Minibinder design against a Klosneuvirinae MORN repeat protein

The target is a MORN repeat-containing protein from an unclassified member of the Klosneuvirinae, and the sequence used may be just one domain of it.

Target sequence: MGEKKLVKYWSAGVPKYEFFYSGSNKTTGLFKSWNRTGDLLEKYEIVNDGKHGEYIGYHKNGTIFVRCFYKDNFKHGEYFSFYVNGVKCVECVYDGGSISGKFRSFHENGMKECECEFDRGRLVGKYQTWCATGELEIEILY

The site spans a series of β-strands and their loops, mixing aromatic, aliphatic and charged side chains. The starting binder has 79 residues and meets the site with a short N-terminal strand and two helices.

Starting binder: MVKRIREEVALKIVKFYAIFDDPENFEKFDEILRLLLDLLVKGKISEEEFIEALQILMEASNGTDPEEVIESVEKIIYN

Modelled complex:
């Protein structure tokens, strides 16, 4: 590891953030941040001073809360979020900062909660939700 | 019985999940949203009341005190 890092602290021995980079270019690297109790909050890639690549945010217990991707500071690509118990909560796809394609959400018990579809940030077709017990609950009025 | 809602309401529900970034309070706010959905489905609040309450939740996702959020939502649903 020939990488360099910048570190800032909340207090002695308690990091607030770290930024890992190589060479003299401080605009590109890996960012991590922590809360005051030392729990990792997030990590993400930076290219030319902007979010670009993978982003991961964490629950306090260290499991993943959000995993998504950025392109030039806009969400772009897959987006997943998870309940603290590790069950998937949301899955969708972003294109240039807008939801595009399928959107799905799930209850904490893993049963489907919502399904719909977007085209460039606009809802298209059906929107449906289900109770945690599996019954259809809500639709869009056409 | 299936509840039918306007597209605007559906978009706001999706937007809540897409922009919520407070993992510490997520479960509490998700529980509030589920309560609001149940009230909406049962006809105990209007779509307008639901939108107003959901907007409060969305604004709170930026670190607002959960107890203040709950109090504000209760004013809407018990009006």
């Amino acid at each position: 590891m020939g990488e360099k890092k910048l570190v800032k602290y909340w207090s002695a021995g308690v990091p607030k953030y770290e930024f890992f980079y190589s060479g003299s270019n401080k605009t590109t690297g890996l960012f991590k941040s922590w809360n005051r109790t030392g729990d990792l909050l997030e990590k993400y890639e930076i290219v030319n001073d902007g979010k670009h690549g993978e982003y991961i945010g964490y629950h306090k217990n260290g499991t993943i809360f959000v995993r998504c991707f950025y392109k030039d500071n806009f969400k772009h690509g897959e987006y997943f979020s998870f309940y603290v118990n590790g069950v998937k909560c949301v899955e969708c796809v972003y294109d240039g900062g807008s939801i595009s394609g399928k959107f799905r959400s799930f209850h904490e018990n893993g049963m489907k909660e919502c399904e719909c579809e977007f085209d460039r940030g606009r809802l298209v077709g059906k929107y449906q939700t289900w109770c945690a017990t599996g019954e259809l609950e809500i639709e869009i009025l056409y | 019985m299936v509840k039918r809602i306007r597209e605007e309401v559906a978009l706001k529900i999706v937007k809540f999940y897409a922009i919520f970034d407070d993992p510490e309070n997520f479960e509490k706010f998700d529980e509030i949203l589920r309560l609001l959905l149940d009230l909406l489905v049962k006809g105990k609040i209007s779509e307008e009341e639901f939108i107003e309450a959901l907007q409060i939740l969305m604004e709170a996702s930026n670190g607002t005190d959960p107890e203040e959020v709950i109090e504000s939502v209760e004013k809407i649903i018990y009006n």

All structures and binding effects here are computed estimates that only experiments could confirm. Each candidate is made from the current lead, initially the starting binder, and compared with it. Mutations always refer to the binder.

1. The candidate p.Phe26Val/p.Glu27Leu/p.Arg34Lys alters the second helix. Phe26 rests on target Phe65, Tyr83 and Cys89, while Glu27 touches target Val84 near the like-charged Glu108. Arg34 hydrogen-bonds to target Tyr83 and forms a salt bridge with Glu113. The set is predicted to diminish binding sharply, and no reliable complex emerges. Valine may be too small to replace the ring, and lysine keeps arginine's charge without its hydrogen-bonding geometry.

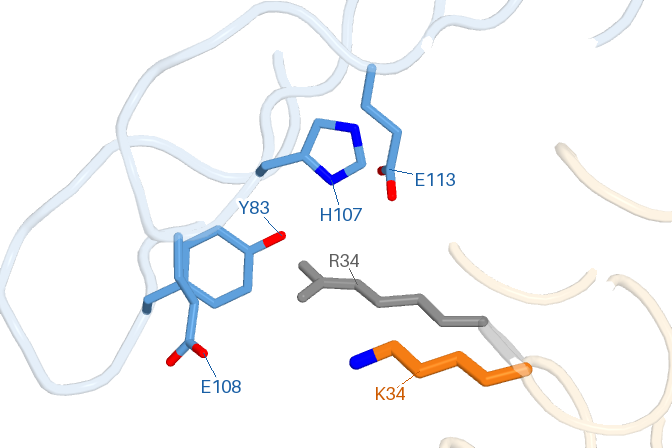
Binder p.Arg34Lys near target Tyr83, His107, Glu108 and Glu113, with the old side chain gray, the new one orange and target residues blue. Here and below, any dashes link polar atoms that lie close in one sampled model; the discussion ignores those that don't recur across predictions.

2. Next comes p.Lys3Gln/p.Arg4Tyr/p.Glu7Asp. The Lys3 backbone pairs with target Glu137 and Glu139, Arg4 salt-bridges to target Glu139 and lies against Leu141, and Glu7 touches target Leu123 and Ile140. This candidate is predicted to bind far more weakly. Its placement is uncertain, but removing positive charges beside an acidic target strand is a plausible cause.

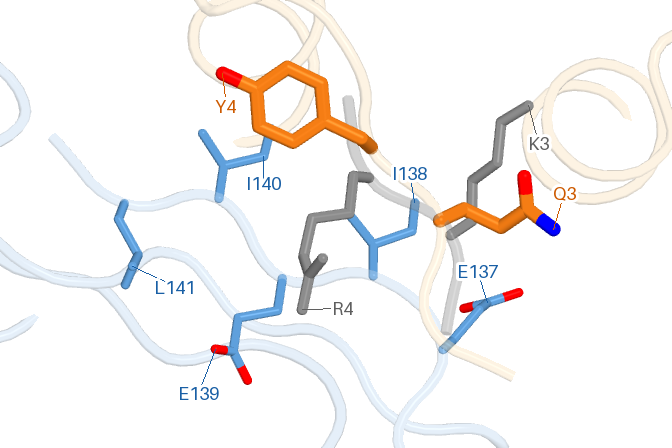
Binder p.Lys3Gln and p.Arg4Tyr beside target residues Glu137 to Leu141.

3. In p.Ala18Tyr/p.Phe26Val, the first-helix Ala18 has a backbone hydrogen bond to target Lys75, and Phe26 covers target Phe65, Tyr83 and Cys89. The pair is predicted to diminish binding greatly, leaving no dependable binding mode. Sharing Val26 with candidate 1 casts suspicion on loss of that ring and leaves the effect of Tyr18 unresolved.

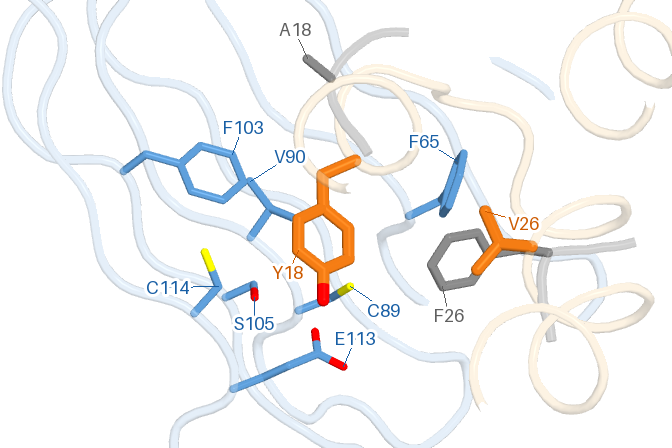
Binder p.Ala18Tyr and p.Phe26Val, overlaid on the earlier pose, with target Phe65, Cys89, Val90 and Phe103 among the residues drawn.

4. The candidate p.Met1Gln/p.Ala18Phe/p.Asp30Asn changes Ala18, with its backbone bond to target Lys75, along with Met1 and Asp30, which only graze target Glu137 and Tyr83, respectively. It is predicted to bind more tightly and becomes the current lead, with all three mutations carried forward. Phe18 nestles among target Tyr79, Val90, Cys92, Tyr94, Ile99 and Phe103, and binder Tyr17 gains a hydrogen bond to target Glu113. Gln1 and Asn30 remain marginal. Filling a hydrophobic pocket beyond alanine's reach is the likeliest explanation, although Phe18 is not tested alone.

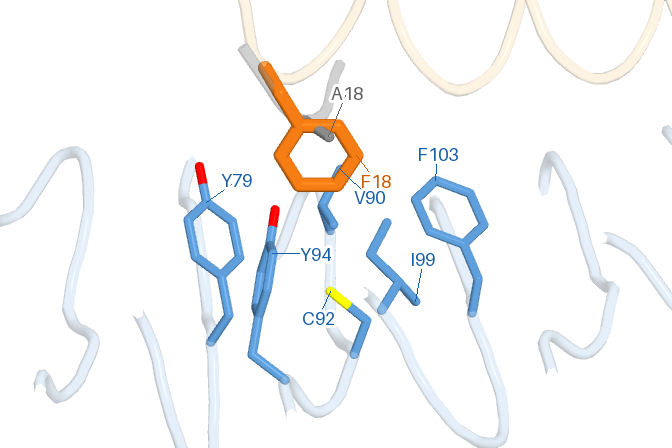
Binder p.Ala18Phe among target Tyr79, Val90, Cys92, Tyr94, Ile99 and Phe103.

5. With p.Ile5Val/p.Phe20Ile/p.Pro23Leu, the changes spread out. Ile5 rests on target Ile138 and pairs its backbone with Glu139 and Leu141. The loop residue Phe20 brushes target Phe65, and Pro23, early in the second helix, sits on target His59 and Phe65. A large drop in binding is predicted. Val5 keeps the strand contacts, but Leu23 loses target His59, binder Phe26 leaves target Phe65 and Cys89, and binder Tyr17 also leaves that cysteine. The helices appear to seat less well.

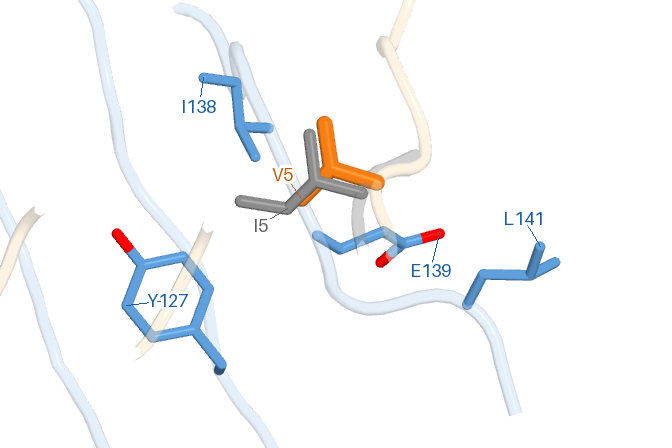
Binder p.Ile5Val near target Tyr127, Ile138, Glu139 and Leu141.

6. The candidate p.Asp21Val/p.Pro23Ala/p.Thr64Glu replaces a loop aspartate that skims target Phe65, the proline on target His59 and Phe65, and a loop threonine with no lasting target contact. It is predicted to bind much more weakly. The binder shifts, with Val21 reaching target Tyr79, Val90 and Ile99, while Ala23 hardly meets Phe65 and Glu64 stays free. Binder Arg4 and Ile5 lose their salt bridge and backbone bond to target Glu139, so the new contacts seem to come at the expense of strand pairing.

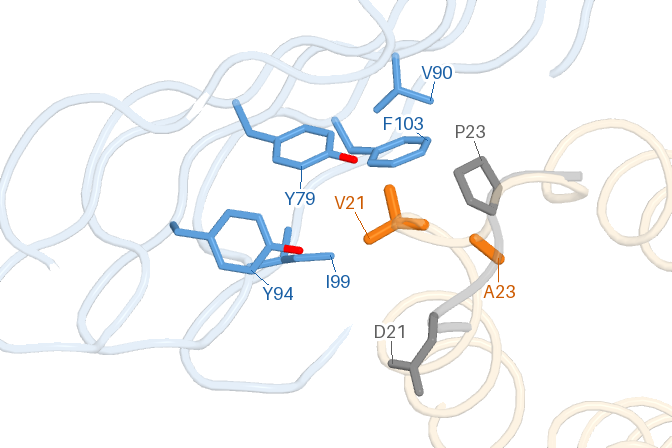
Binder p.Asp21Val and p.Pro23Ala, with the old binder overlaid on the new pose, and target Tyr79, Val90, Tyr94, Ile99 and Phe103.

7. Both helices change in p.Ala10Val/p.Tyr17Leu/p.Glu27Met. Ala10 fits against target Tyr127 and Ile140, Tyr17 lies on target Cys89 and Val90 while hydrogen-bonding to Glu113, and Glu27 is near target Glu108. The mutations are predicted to diminish binding severely, and the complex cannot be placed with confidence. Leucine cannot supply tyrosine's hydrogen bond, and valine may crowd a space suited to alanine.

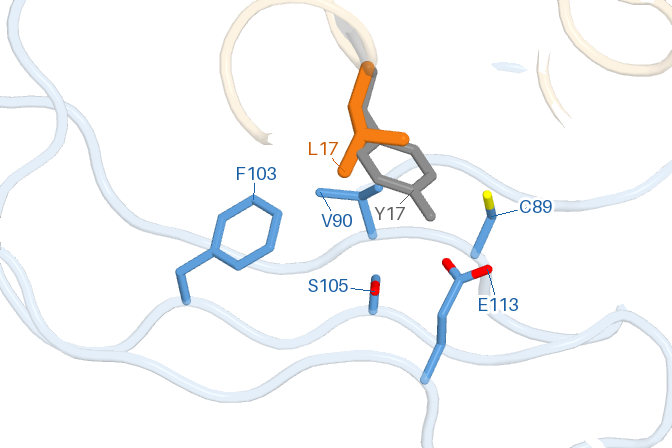
Binder p.Tyr17Leu near target Cys89, Val90, Phe103, Ser105 and Glu113.

8. In p.Val14Tyr/p.Glu24Ile/p.Arg34Ser, Val14 starts out against target Phe103, Phe118 and Tyr127. Glu24 grazes target Lys60, and Arg34 bridges target Glu113 and Glu137. Much weaker binding is predicted, with no trustworthy pose. Tyrosine may be too bulky for the aromatic cradle around position 14, and serine has neither the charge nor the reach for those salt bridges.

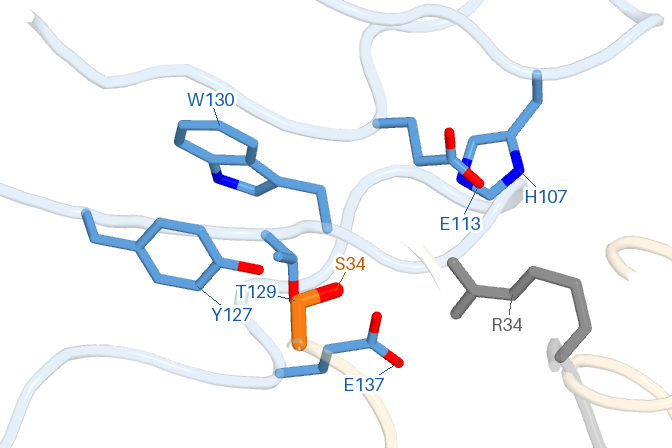
Binder p.Arg34Ser, overlaid on the earlier pose, near target residues including His107, Glu113 and Glu137.

9. The candidate p.Ile5Val/p.Leu11Glu changes the strand isoleucine on target Ile138 and a first-helix leucine on target Phe118. It is predicted to bind far more weakly. Val5 moves to target Ile140 and loses its backbone pairing, Glu11 touches target Leu123 instead of Phe118, and binder Arg4 lets go of target Glu139 and Leu141. A carboxylate is poorly suited to this hydrophobic patch and may help dislodge the nearby strand.

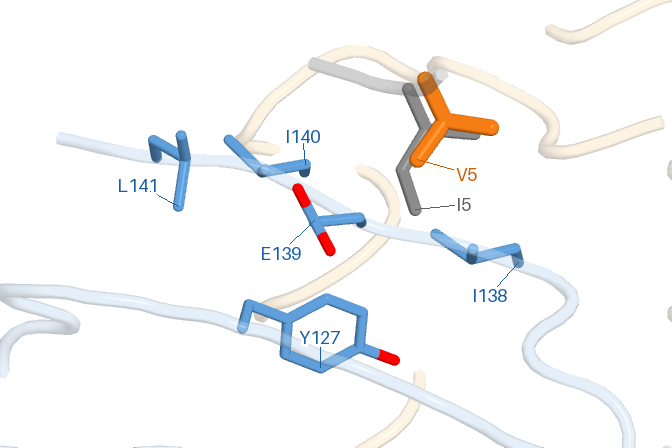
Binder p.Ile5Val with target Tyr127 and Ile138 to Leu141.

10. Next, p.Ile5Trp/p.Phe18Asn/p.Arg34Asn replaces the isoleucine on target Ile138, the ring in the pocket around target Tyr79 and Phe103, and the arginine bridging target Glu113 and Glu137. The combination is predicted to diminish binding heavily and yields no credible docking. Asparagine offers little to either a greasy pocket or a pair of negative charges, and tryptophan may crowd the strand, but these effects cannot be separated.

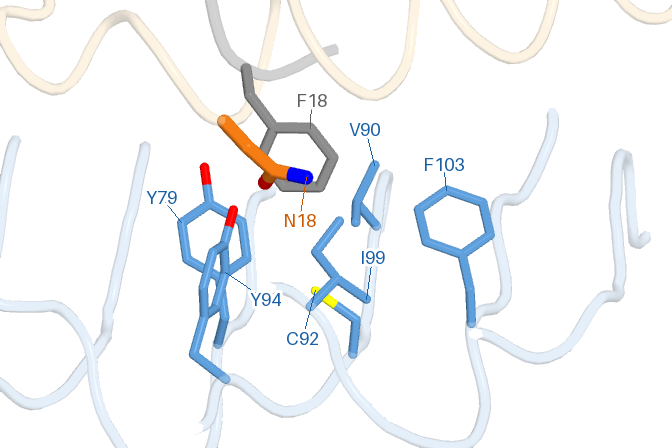
Binder p.Phe18Asn among target Tyr79, Val90, Cys92, Tyr94, Ile99 and Phe103.

11. In p.Arg4Lys/p.Glu24Met, Arg4 begins with a salt bridge to target Glu139 and contact with Leu141, while Glu24 only brushes target Lys60. This candidate is predicted to bind much more weakly. Lys4 scarcely reaches target Glu139, Met24 finds no stable partner, and binder Ile5 loses its backbone bonds to target Glu139 and Leu141. Charge alone may be insufficient at position 4, where arginine's longer, forked side chain could help hold the strand in register.

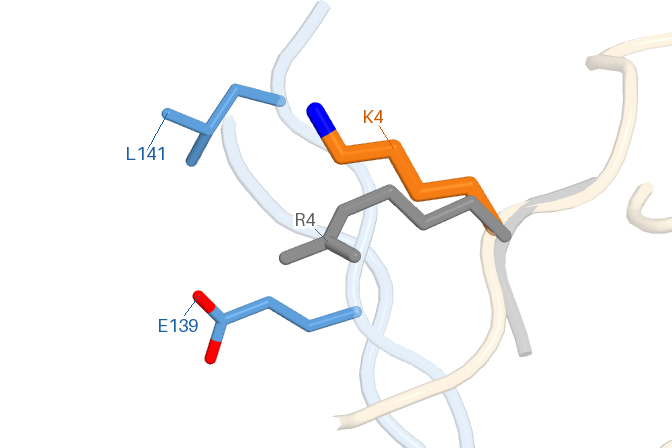
Binder p.Arg4Lys beside target Glu139 and Leu141.

12. The candidate p.Pro23Glu/p.Leu37Gln changes the proline on target His59 and Phe65 and a second-helix leucine that lightly touches target Ile138. It is predicted to diminish binding. Glu23 keeps target His59 and hydrogen-bonds to the Lys60 backbone but gives up Phe65, while Gln37 stays peripheral. Binder Ala10 and Tyr17 lose target Ile140 and Cys89, respectively. The new polar bond apparently fails to repay the lost packing.

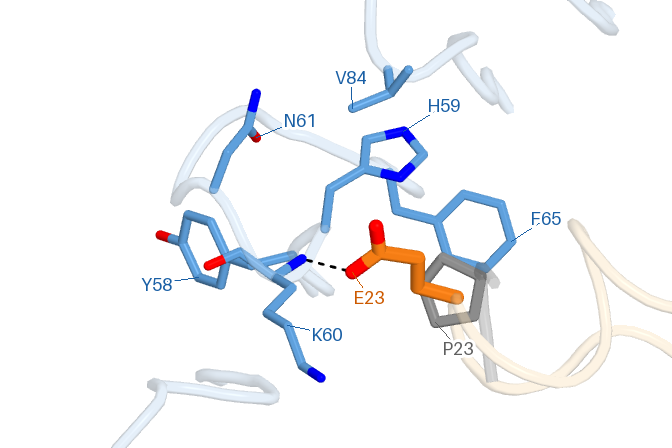
Binder p.Pro23Glu near target residues including His59, Lys60 and Phe65.

13. In p.Glu7Lys/p.Thr64Glu, the first-helix Glu7 rests on target Ile140, and Thr64 has no persistent target contact. The pair is predicted to boost binding, and both mutations pass into the new current lead. Lys7 lies along target Leu123 and hydrogen-bonds to its backbone, and binder Glu27 regains target Val84. Lysine suits such a spot, with a hydrocarbon stem for packing and an amine for a backbone carbonyl. Glu64 makes no steady contact, so Lys7 is the likelier contributor, though it is not isolated.

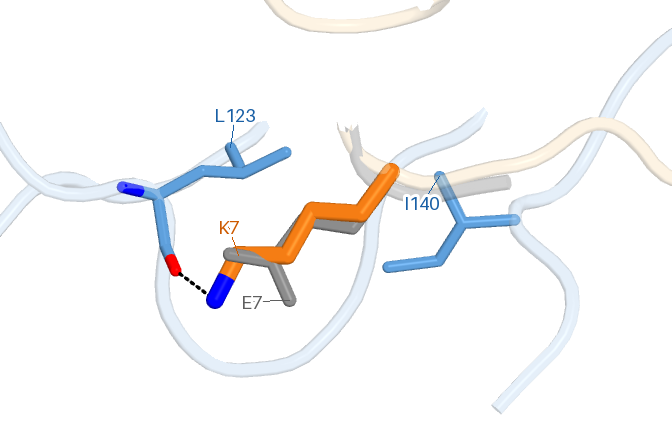
Binder p.Glu7Lys with target Leu123 and Ile140.

14. The candidate p.Arg6Pro/p.Asp21Val/p.Pro23Ala changes a loop arginine that grazes target Ile140, an aspartate now without a regular partner, and the proline on target His59 and Phe65. It is predicted to bind far more weakly. Ala23 retains both contacts, while Pro6 and Val21 just brush target Tyr142 and Phe65, respectively. Binder Lys3 loses its backbone pairing with target Glu137 and Glu139, and binder Val2 leaves target Leu136. A rigid proline just after the strand may pull it out of alignment.

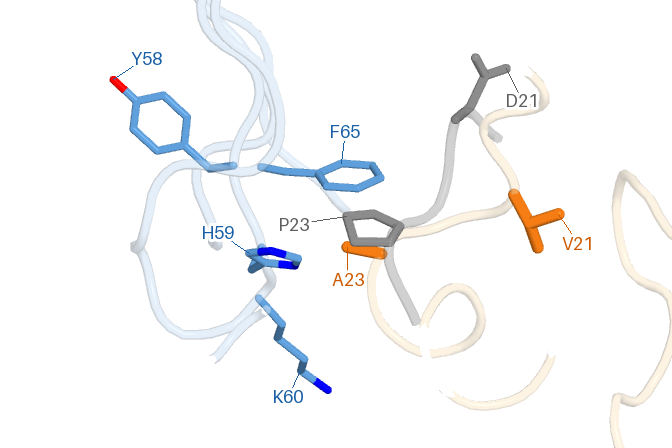
Binder p.Pro23Ala and p.Asp21Val with target Tyr58, His59, Lys60 and Phe65.

15. With p.Lys7Pro/p.Pro23Ser/p.Asn30Asp, the mutations affect the lysine bound to target Leu123, the proline on target His59 and Phe65, and an asparagine skimming target Tyr83. A steep loss of binding is predicted. Ser23 keeps its neighbors and adds a hydrogen bond to target His59, but Pro7 makes only glancing contacts and Asp30 sits near the like-charged target Glu113. Binder Arg4 also loses target Glu139 and Leu141. A disturbed N-terminal segment and charge repulsion could both contribute.

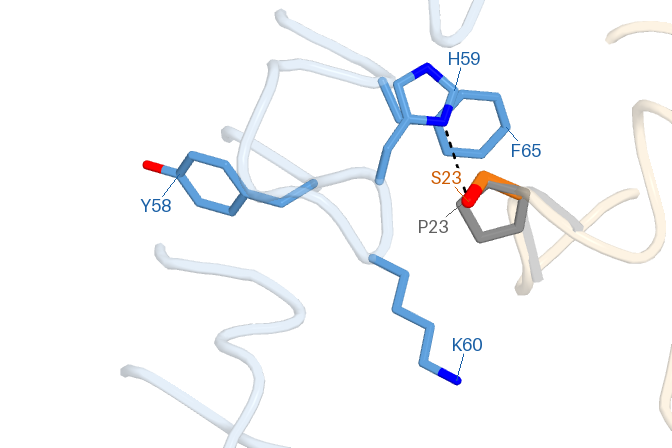
Binder p.Pro23Ser near target Tyr58, His59, Lys60 and Phe65.

16. In p.Ile5Val/p.Pro23Ala/p.Glu27His, Ile5 is paired with the target strand and rests on its Ile138, Pro23 meets target His59 and Phe65, and Glu27 touches target Val84. The set is predicted to diminish binding greatly. Ala23 holds its contacts, but His27 has no consistent partner. Val5 stays on target Ile138 while trading backbone bonds with Glu139 and Leu141 for one with Tyr142. Poorer strand pairing may contribute, although valine preserves that pairing in candidate 5.

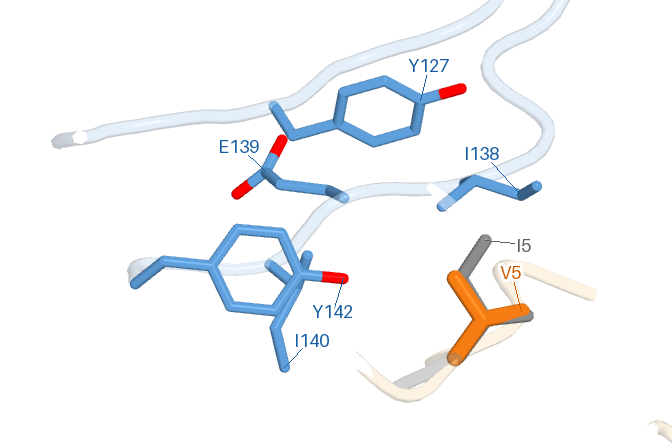
Binder p.Ile5Val with target Tyr127, Ile138, Glu139, Ile140 and Tyr142.

17. The candidate p.Ile5Val/p.Pro23Met/p.Arg34Tyr changes the isoleucine on target Ile138, the proline on target His59 and Phe65, and the arginine that lies against target His107 and bridges Glu113 and Glu137. It is predicted to bind much more weakly. Val5 preserves the strand contacts, but Met23 only grazes target Phe65, and binder Phe26 loses target Cys89. Tyr34 hydrogen-bonds to target Tyr83 and Glu113, probably a poor exchange for salt bridges.

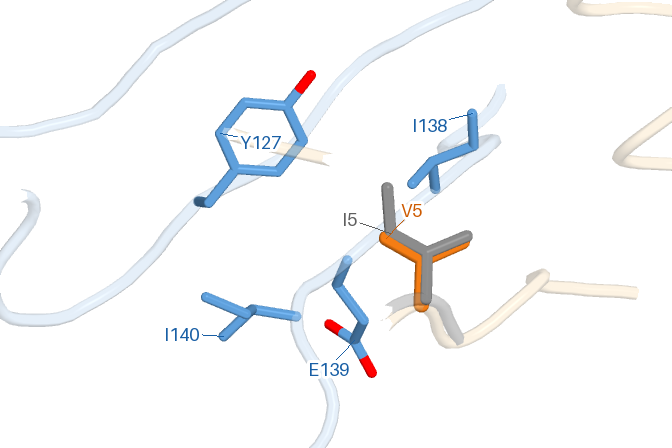
Binder p.Ile5Val beside target Tyr127, Ile138, Glu139 and Ile140.

The best design overall is candidate 13, which carries p.Met1Gln/p.Glu7Lys/p.Ala18Phe/p.Asp30Asn/p.Thr64Glu relative to the start. It is predicted to bind more tightly than the starting binder, with a confidently modelled interface.

Final binder: QVKRIRKEVALKIVKFYFIFDDPENFEKFNEILRLLLDLLVKGKISEEEFIEALQILMEASNGEDPEEVIESVEKIIYN

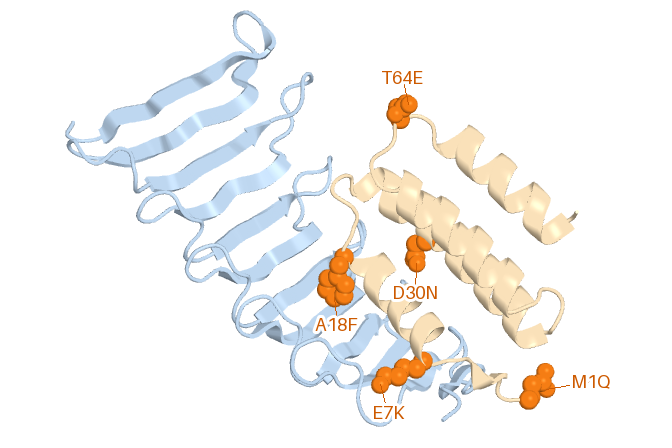
The whole final complex, with the target pale blue, the binder pale orange and side chains that differ from the start as orange spheres.

The predictions favor a binder whose N-terminal strand pairs with target Glu137, Glu139 and Leu141, supported by Arg4 on target Glu139 and Ile5 on target Ile138. Along the first helix, they favor Lys7 reaching the target Leu123 backbone, a small Ala10 against target Tyr127, and aliphatic Leu11 and Val14 on target Phe118. Binder Tyr17 combines ring packing with a hydrogen bond to target Glu113, and Phe18 fills the hydrophobic pocket lined by target Tyr79, Tyr94 and Phe103. On the second helix, the preferred set is a compact Pro23 on target His59 and Phe65, an aromatic Phe26 on target Phe65, Tyr83 and Cys89, and Arg34 between target Glu113 and Glu137.

The predictions argue against proline at binder positions 6 or 7, polar residues at 11 or 18, a bulky ring at 14, a smaller side chain at 26, and an acid at 30 near target Glu113. Every candidate that replaces binder Arg4, Ile5, Pro23 or Arg34 is also predicted to bind more weakly, even with conservative substitutions. Because mutations always come in groups, these preferences are inferences from combinations and their modelled contacts.